The target is a bacterial protein containing a peptidase S24/S26A/S26B/S26C domain, and the sequence used here may represent only one domain of it.

Target sequence: MRVNYSYFIKNIINNKDITVFSDENTTSMNPFIVGKVKLIVSNCRMSDLKIGDICVIIFDTGELVCHRIIFCSENQIVTKGDNGLHYDWATYKKDLVGKVKKIFYDSYYLDMENSRNCLLNIIMVVLSKLKITKKQYINLYQKIKNNIIFFLQKIITKLYKKSLIN

The starting design is a minibinder of 69 residues: MKDGFYLINRQGDYVYYKSAKDKKFYRRRVGEGYSNLEPFDLKDASFEELAAILIYLLFKEEEFFLEED

This is the structural model for those sequences.
């Protein structure tokens, strides 16, 4: 999921949270993130990141991308869109913008540090990784499997704890 | 695999491994060498540590992600 630059600037400096909006033209985080949402992104160290977290990273194209962490090593993370078939290239500290703390929808938000939501993030990693393929061509069996996984991702998405906007 | 250890994941300030020799789990602090590996018992694992180990066991994909060296 690409992130709109037009809202990038406020509070970037000195460990303050930044507010960004999703670019609804991409579907790489479907069904978890569908449509336009507001993201609260916290500057963080690599050691603050764990499997299942959602982060904003800088691709080699210069684009800001919001994806899920599926692997952490000492010096890098690997991310993947929940809807994609392939993991992203490894991300190092210099290409990390921050960790998504909150995801705002029209009438509620998701607190991504809530313990229930952290558990569901782990389940989403498993579902997302089941879609990974090394094959150049996706056969009918893989398409059916991915549709079942997408349905399960929709169910898991509905289980996230929603917090009311006051 | 390096020196008989499979990389599992990093969680916080620790890096976790599975020994190819004895099939047990080990960890070291970030920035330390393999001489500082200490045994790690799953009964002592936090939720995050256990989740990372279970994902590793399910997929065993560490070789695709490594640029540790």
């Amino acid at each position: 999921m690409r992130v709109n630059y037009s809202y990038f600037i406020k509070n970037i400096i000195n460990n303050k949270d930044i507010t960004v909006f999703s670019d609804e033209n991409t579907t790489s985080m479907n069904p978890f993130i569908v449509g336009k949402v507001k993201l609260i992104v916290s500057n963080c160290r690599m050691s603050d990141l764990k499997i299942g977290d959602i982060c904003v990273i800088i691709f080699d194209t210069g684009e800001l991308v919001c994806h899920r962490i599926i692997f952490c090593s000492e010096n890098q993370i690997v991310t993947k869109g929940d809807n994609g078939l392939h993991y992203d290239w490894a991300t190092y500290k210099k290409d990390l913008v921050g960790k998504v703390k909150k995801i705002f929808y029209d009438s509620y938000y998701l607190d991504m540090e809530n313990s229930r939501n952290c558990l569901l993030n782990i389940i989403m990693v498993v579902l997302s990784k089941l879609k990974i393929t090394k094959k150049q061509y996706i056969n009918l069996y893989q398409k059916i499997k991915n549709n079942i996984i997408f349905f399960l991702q929709k169910i898991i998405t509905k289980l996230y704890k929603k917090s009311l906007i006051n | 695999m390096k020196d008989g250890f499979y990389l599992i994941n990093r969680q916080g300030d620790y890096v976790y491994y599975k020994s190819a020799k004895d099939k047990k789990f080990y960890r070291r602090r970030v920035g330390e060498g393999y001489s500082n590996l200490e045994p790690f018992d799953l009964k002592d694992a936090s939720f995050e540590e256990l989740a990372a180990i279970l994902i590793y066991l399910l997929f065993k994909e560490e070789e695709f992600f490594l640029e540790e060296d």

The site combines a strand and loop region of the target, including Phe71, Cys72 and Glu74, with a helical face running from Leu119 to Leu130. The binder meets the former mainly through its first strand, and the latter through its helix and the following loop. All structures and effects come from computational prediction rather than measurement. Each design is compared with its parent, the best design up to that point.

In the F47L/I55Y design, predicted recognition of the target is far poorer than in the parent. On the binder's helix, Phe47 rests against target Leu119 and Ile122, whereas leucine finds no stable partner. Ile55 lies against target Val125 and Lys129; tyrosine instead meets Ile51 and Phe71 and hydrogen bonds to Lys129 and the Ile70 backbone. Weaker hydrophobic packing along the target helix may outweigh these gains, though neither substitution is tested alone.

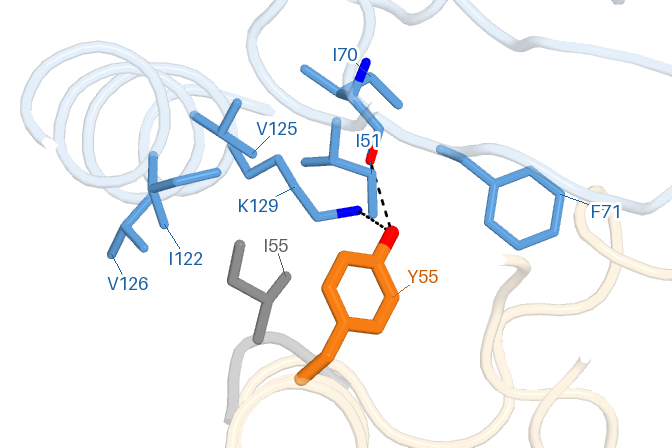
I55Y beside target Ile51, Phe71, Val125 and Lys129, with the old side chain in gray, the new in orange and target residues in blue. Each close-up shows one of several predicted models, with close polar atoms joined by dashes; the description keeps to bonds found in a majority of the models.

Checked in silico, A52I makes little difference. Alanine and isoleucine at this helix position both merely graze target Ile51, so the added bulk appears to find little use.

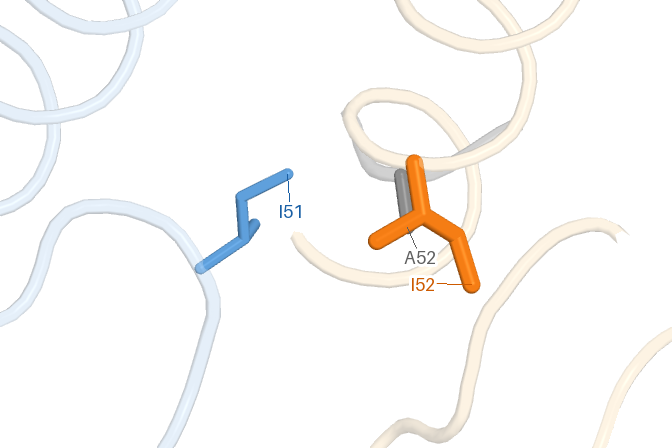
A52I with target Ile51.

The E67K substitution is predicted to spare affinity. Glu67, in the binder's terminal loop, only brushes target Gln76 and Tyr92, while lysine lies against Tyr92. Charge seems unimportant here.

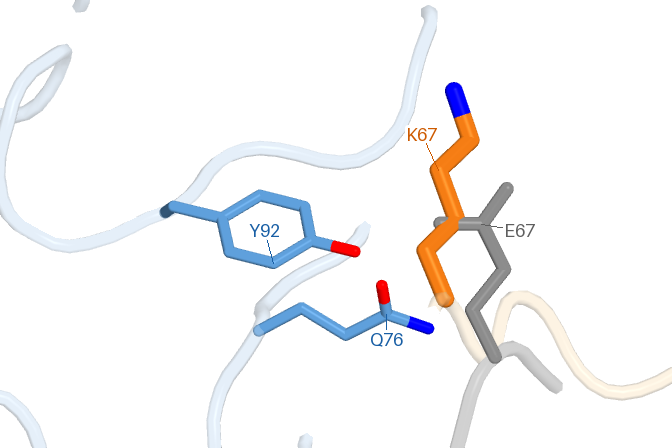
E67K with target Gln76 and Tyr92.

N9S is expected to leave the binder better able to bind, and this design becomes the parent. Asn9, on the first strand, contacts target Ile51 and hydrogen bonds to the Cys72 backbone, whereas serine only skims Ile51, Phe71 and Cys72. A smaller side chain may let the strand settle more comfortably, and binder Glu63 gains a salt bridge to target Lys134, but the contacts do not clearly explain the improvement.

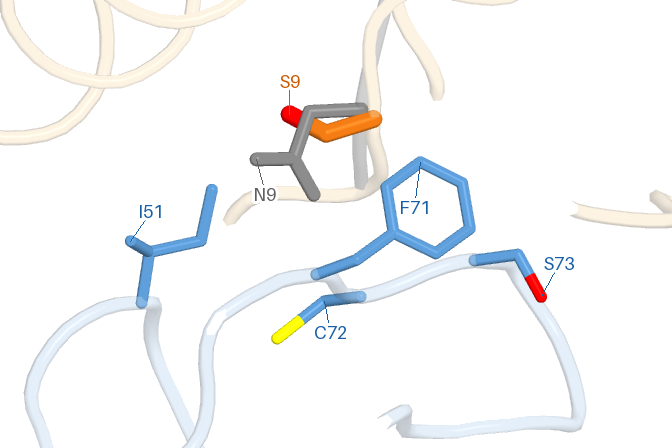
N9S with target Ile51, Phe71, Cys72 and Ser73.

Carrying E67D, the binder is essentially unchanged in predicted binding. Neither acidic residue holds a lasting contact in this background. The bridge from binder Glu63 to target Lys134 disappears, suggesting that it contributes little.

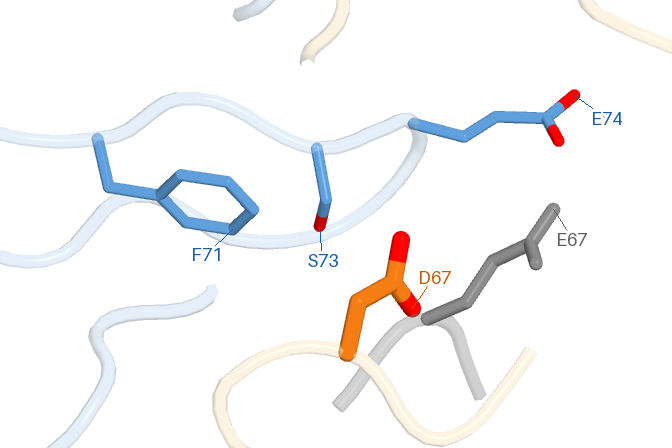
E67D with target Phe71, Ser73 and Glu74.

Between the parent and the F59M/E68S design, the better predicted binder is the parent, by a wide margin. Phe59, just beyond the binder's helix, covers target Val126, Lys129 and Leu130. Methionine gives up Val126, and binder Ile55 loses target Val125. Since Glu68 scarcely reaches the target and serine makes no stable contact, loss of the broad aromatic ring is the likelier cause.

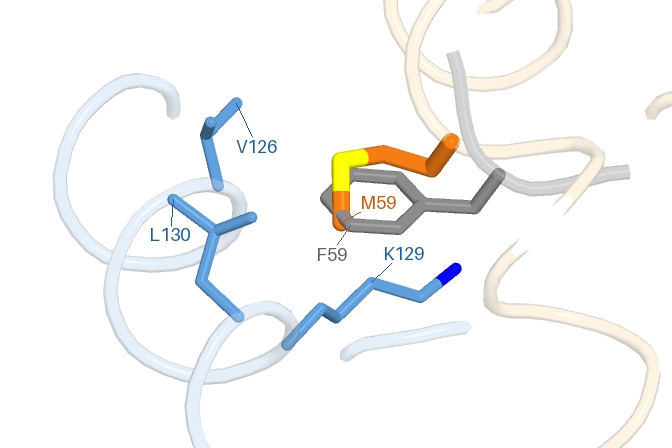
F59M with target Val126, Lys129 and Leu130.

With D13S, modelled recognition is about equal to that of the parent. Serine drops the marginal contact of loop residue Asp13 with target Ser47, apparently at no cost.

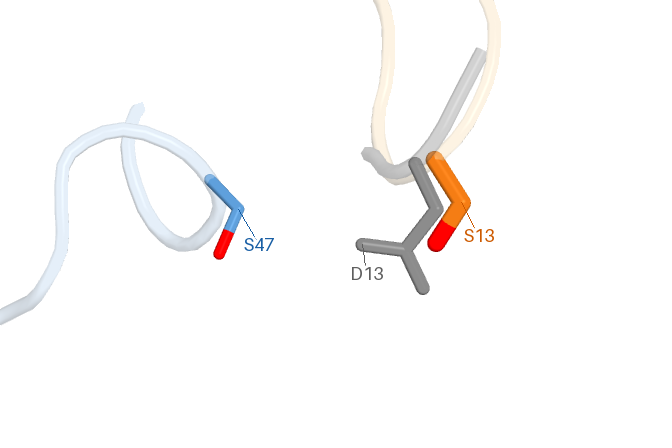
D13S with target Ser47.

In silico, V30Y/E61Y looks like a large step down. At binder loop position 30, tyrosine keeps valine's contact with target Glu74 and adds a hydrogen bond to its backbone. Tyr61, however, leaves the target, abandoning Glu61's salt bridge to target Lys129. Either the lost charge pair or the added bulk could be responsible.

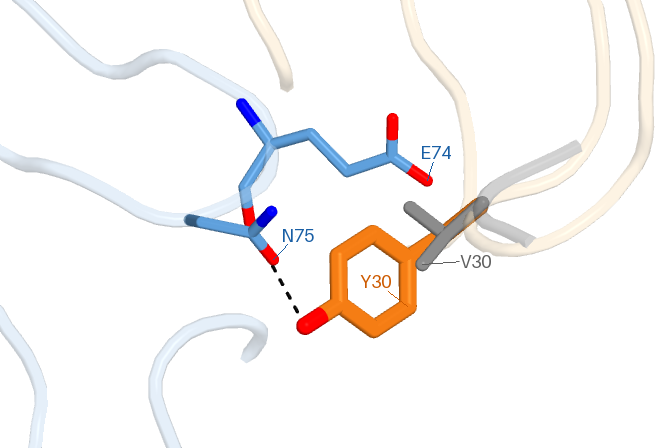
V30Y with target Glu74 and Asn75.

The E67H substitution leaves predicted affinity about where it was. Histidine only grazes target Gln76, in keeping with a tolerant position. The salt bridge from binder Glu61 to target Lys129 also lapses, which suggests that its loss alone need not be costly.

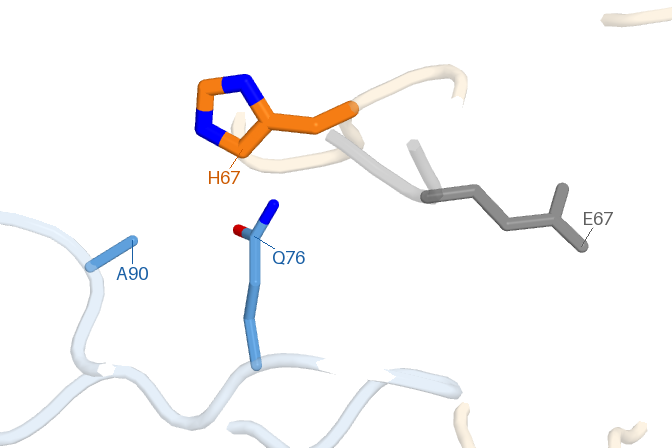
E67H with target Gln76 and Ala90.

I8M/V30H is expected to leave the binder much less able to bind. On the first strand, methionine touches target Phe71 as lightly as isoleucine does, while His30 retains the contact with target Glu74 and adds a hydrogen bond. The contacts do not account for the decline. A ring may fit poorly at position 30, or the strand may prefer a β-branched residue at position 8.

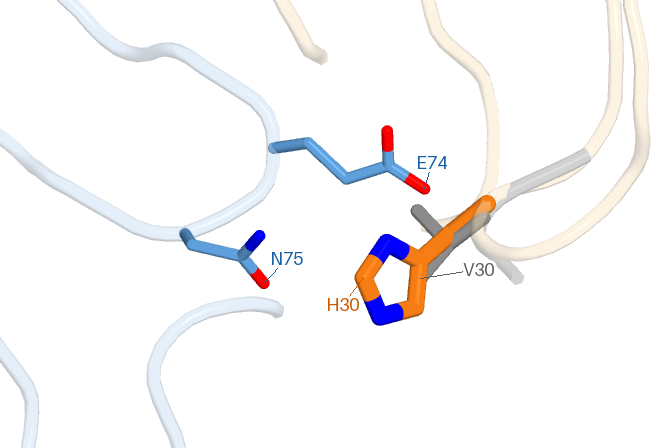
V30H with target Glu74 and Asn75.

Carrying I55F/E61P, the binder is greatly impaired in predicted binding. Phe55 keeps target Val125 and adds Ile51, Ile122 and Val126, but loses Lys129. Pro61 also gives up Lys129, along with the salt bridge, and constrains the loop backbone. Wider hydrophobic contact is thus no guarantee of improvement, although the two effects cannot be separated.

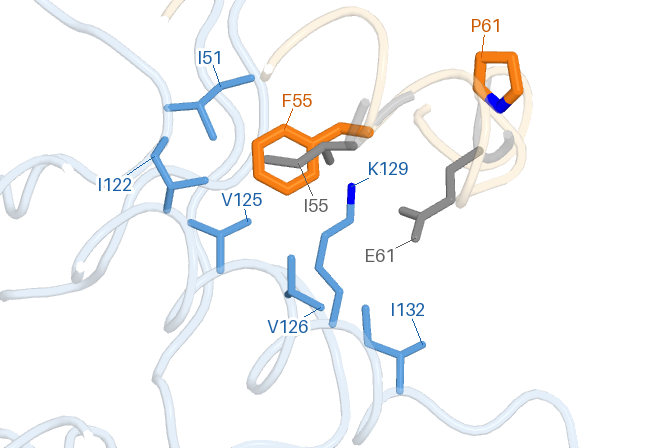
I55F and E61P with target Ile51, Ile122, Val125, Val126, Lys129 and Ile132.

Of the parent and the L66P/D69E design, neither is predicted to bind appreciably better. Both positions lie in the binder's tail without stable target contacts, and afterwards only the proline brushes target Gln76.

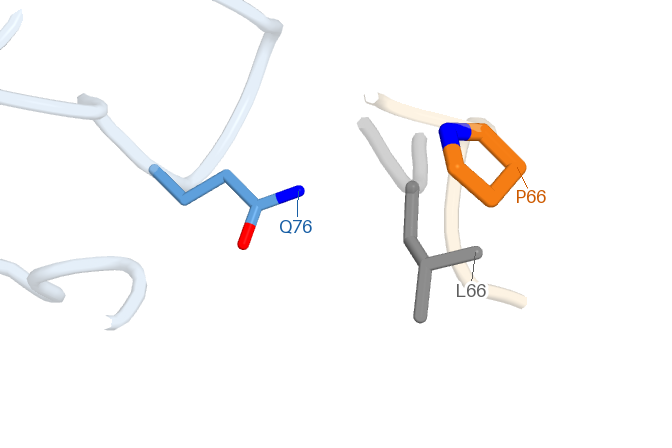
L66P with target Gln76.

In the E48K design, computed recognition is poorer than in the parent. Glu48, on the binder's helix, lies against target Lys50. Lysine keeps that contact but brings like charges together, so repulsion is the probable explanation.

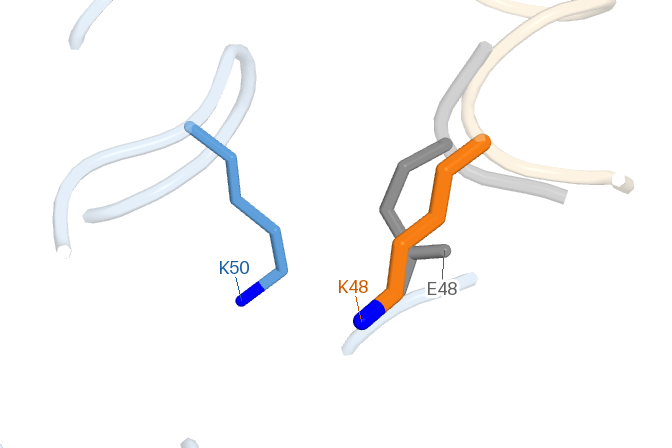
E48K with target Lys50.

Examined in silico, D13E/F59L appears markedly worse. The longer Glu13 gains a hydrogen bond to target Ser47, but Leu59 keeps only target Val126 and Lys129, losing Leu130. As with methionine at position 59, binder Ile55 also parts from target Val125. The recurrence suggests that phenylalanine helps seat this end of the helix, although both replacements come with another substitution.

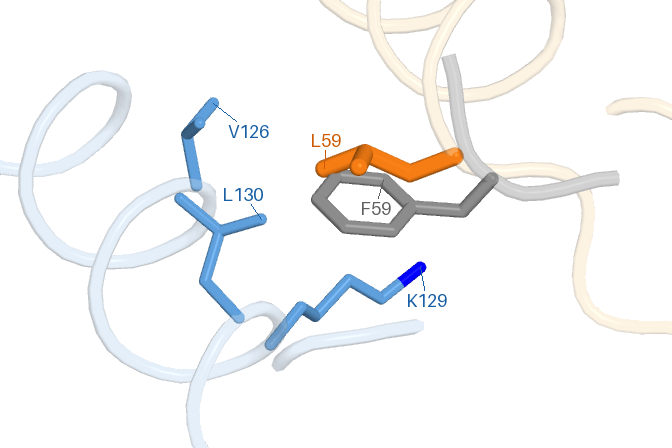
F59L with target Val126, Lys129 and Leu130.

The E48N/F65E pair is predicted to boost affinity, and both substitutions pass into the new parent. Asn48 maintains the contact with target Lys50 without introducing a positive charge. Glu65 surrenders phenylalanine's hold on target Phe71 and Val78 and only skims Tyr87 and Ala90. Around it, the binder's loop finds other contacts: Glu62 replaces Glu61 in pairing with target Lys129, the Glu63 backbone hydrogen bonds to target Tyr87, and Leu66 meets target Gln76. This rearrangement may underlie the gain, which cannot be assigned to either substitution alone.

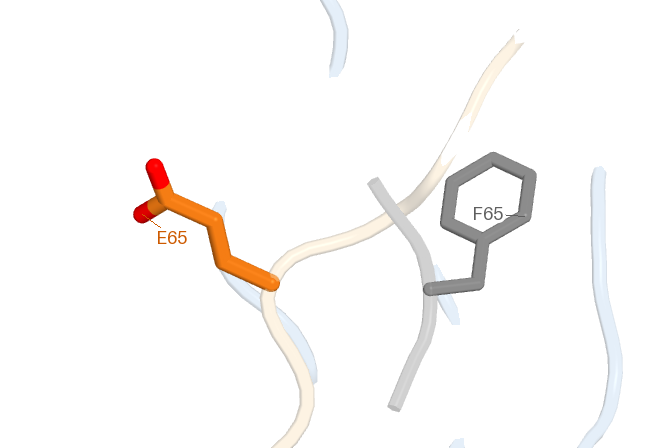
F65E, with the old binder laid onto the new pose and no target residue close enough to be drawn.

V15R/F64Y is expected to leave the binder far less able to bind. Val15, on the second strand, contacts target Glu74, but arginine makes no stable contact despite its complementary charge. Tyr64 keeps phenylalanine's contacts with target Ile70, Phe71, Val78 and Tyr87 and adds a hydrogen bond to Lys129. The pose shifts, however: binder Leu7 loses target Phe71, and binder Arg10 loses its hydrogen bonds to the backbone of target Met46 and Leu49. Either substitution could cause this displacement, which plausibly explains the decline.

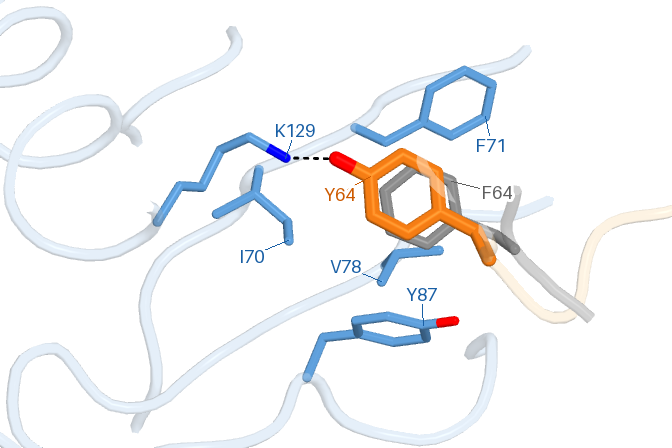
F64Y with target Ile70, Phe71, Val78, Tyr87 and Lys129.

The best design overall carries N9S, E48N and F65E. It is predicted to bind better than the starting design, and its interface is modelled with confidence.

Final sequence: MKDGFYLISRQGDYVYYKSAKDKKFYRRRVGEGYSNLEPFDLKDASFNELAAILIYLLFKEEEFELEED

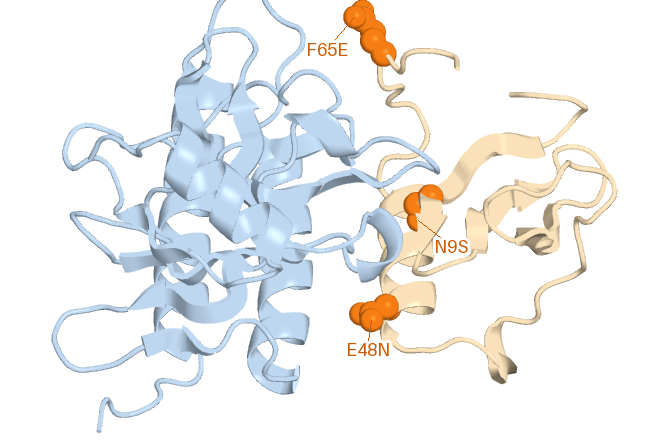
The final complex, with the target in pale blue, the binder in pale orange and side chains that differ from the start as orange spheres.

The predictions favor a binder that pairs hydrophobic packing with a polar anchor. On the target helix, binder Phe47, Ala51, Ile55 and Phe59 cover the face from Leu119 to Leu130, while binder Leu7 and Phe64 engage the patch around target Phe71. Binder Arg10, never substituted here, hydrogen bonds to the backbone of target Met46, Leu49, Cys72 and Ser73, and binder Val15, Arg28 and Val30 surround target Glu74. A small serine is preferred to asparagine at binder position 9. Neutral Asn48 and acidic Glu65 are favored in combination, with a loop glutamate pairing with target Lys129, whereas positions 13, 52 and 67 appear tolerant.

The clearest feature to avoid is a positive charge facing target Lys50. The predictions also argue against replacing phenylalanine at binder positions 47, 59 and 64 or enlarging the branched residues at 15, 30 and 55, though this evidence comes entirely from paired substitutions. In these models, an extra hydrogen bond seldom appears to compensate for disturbing the existing fit.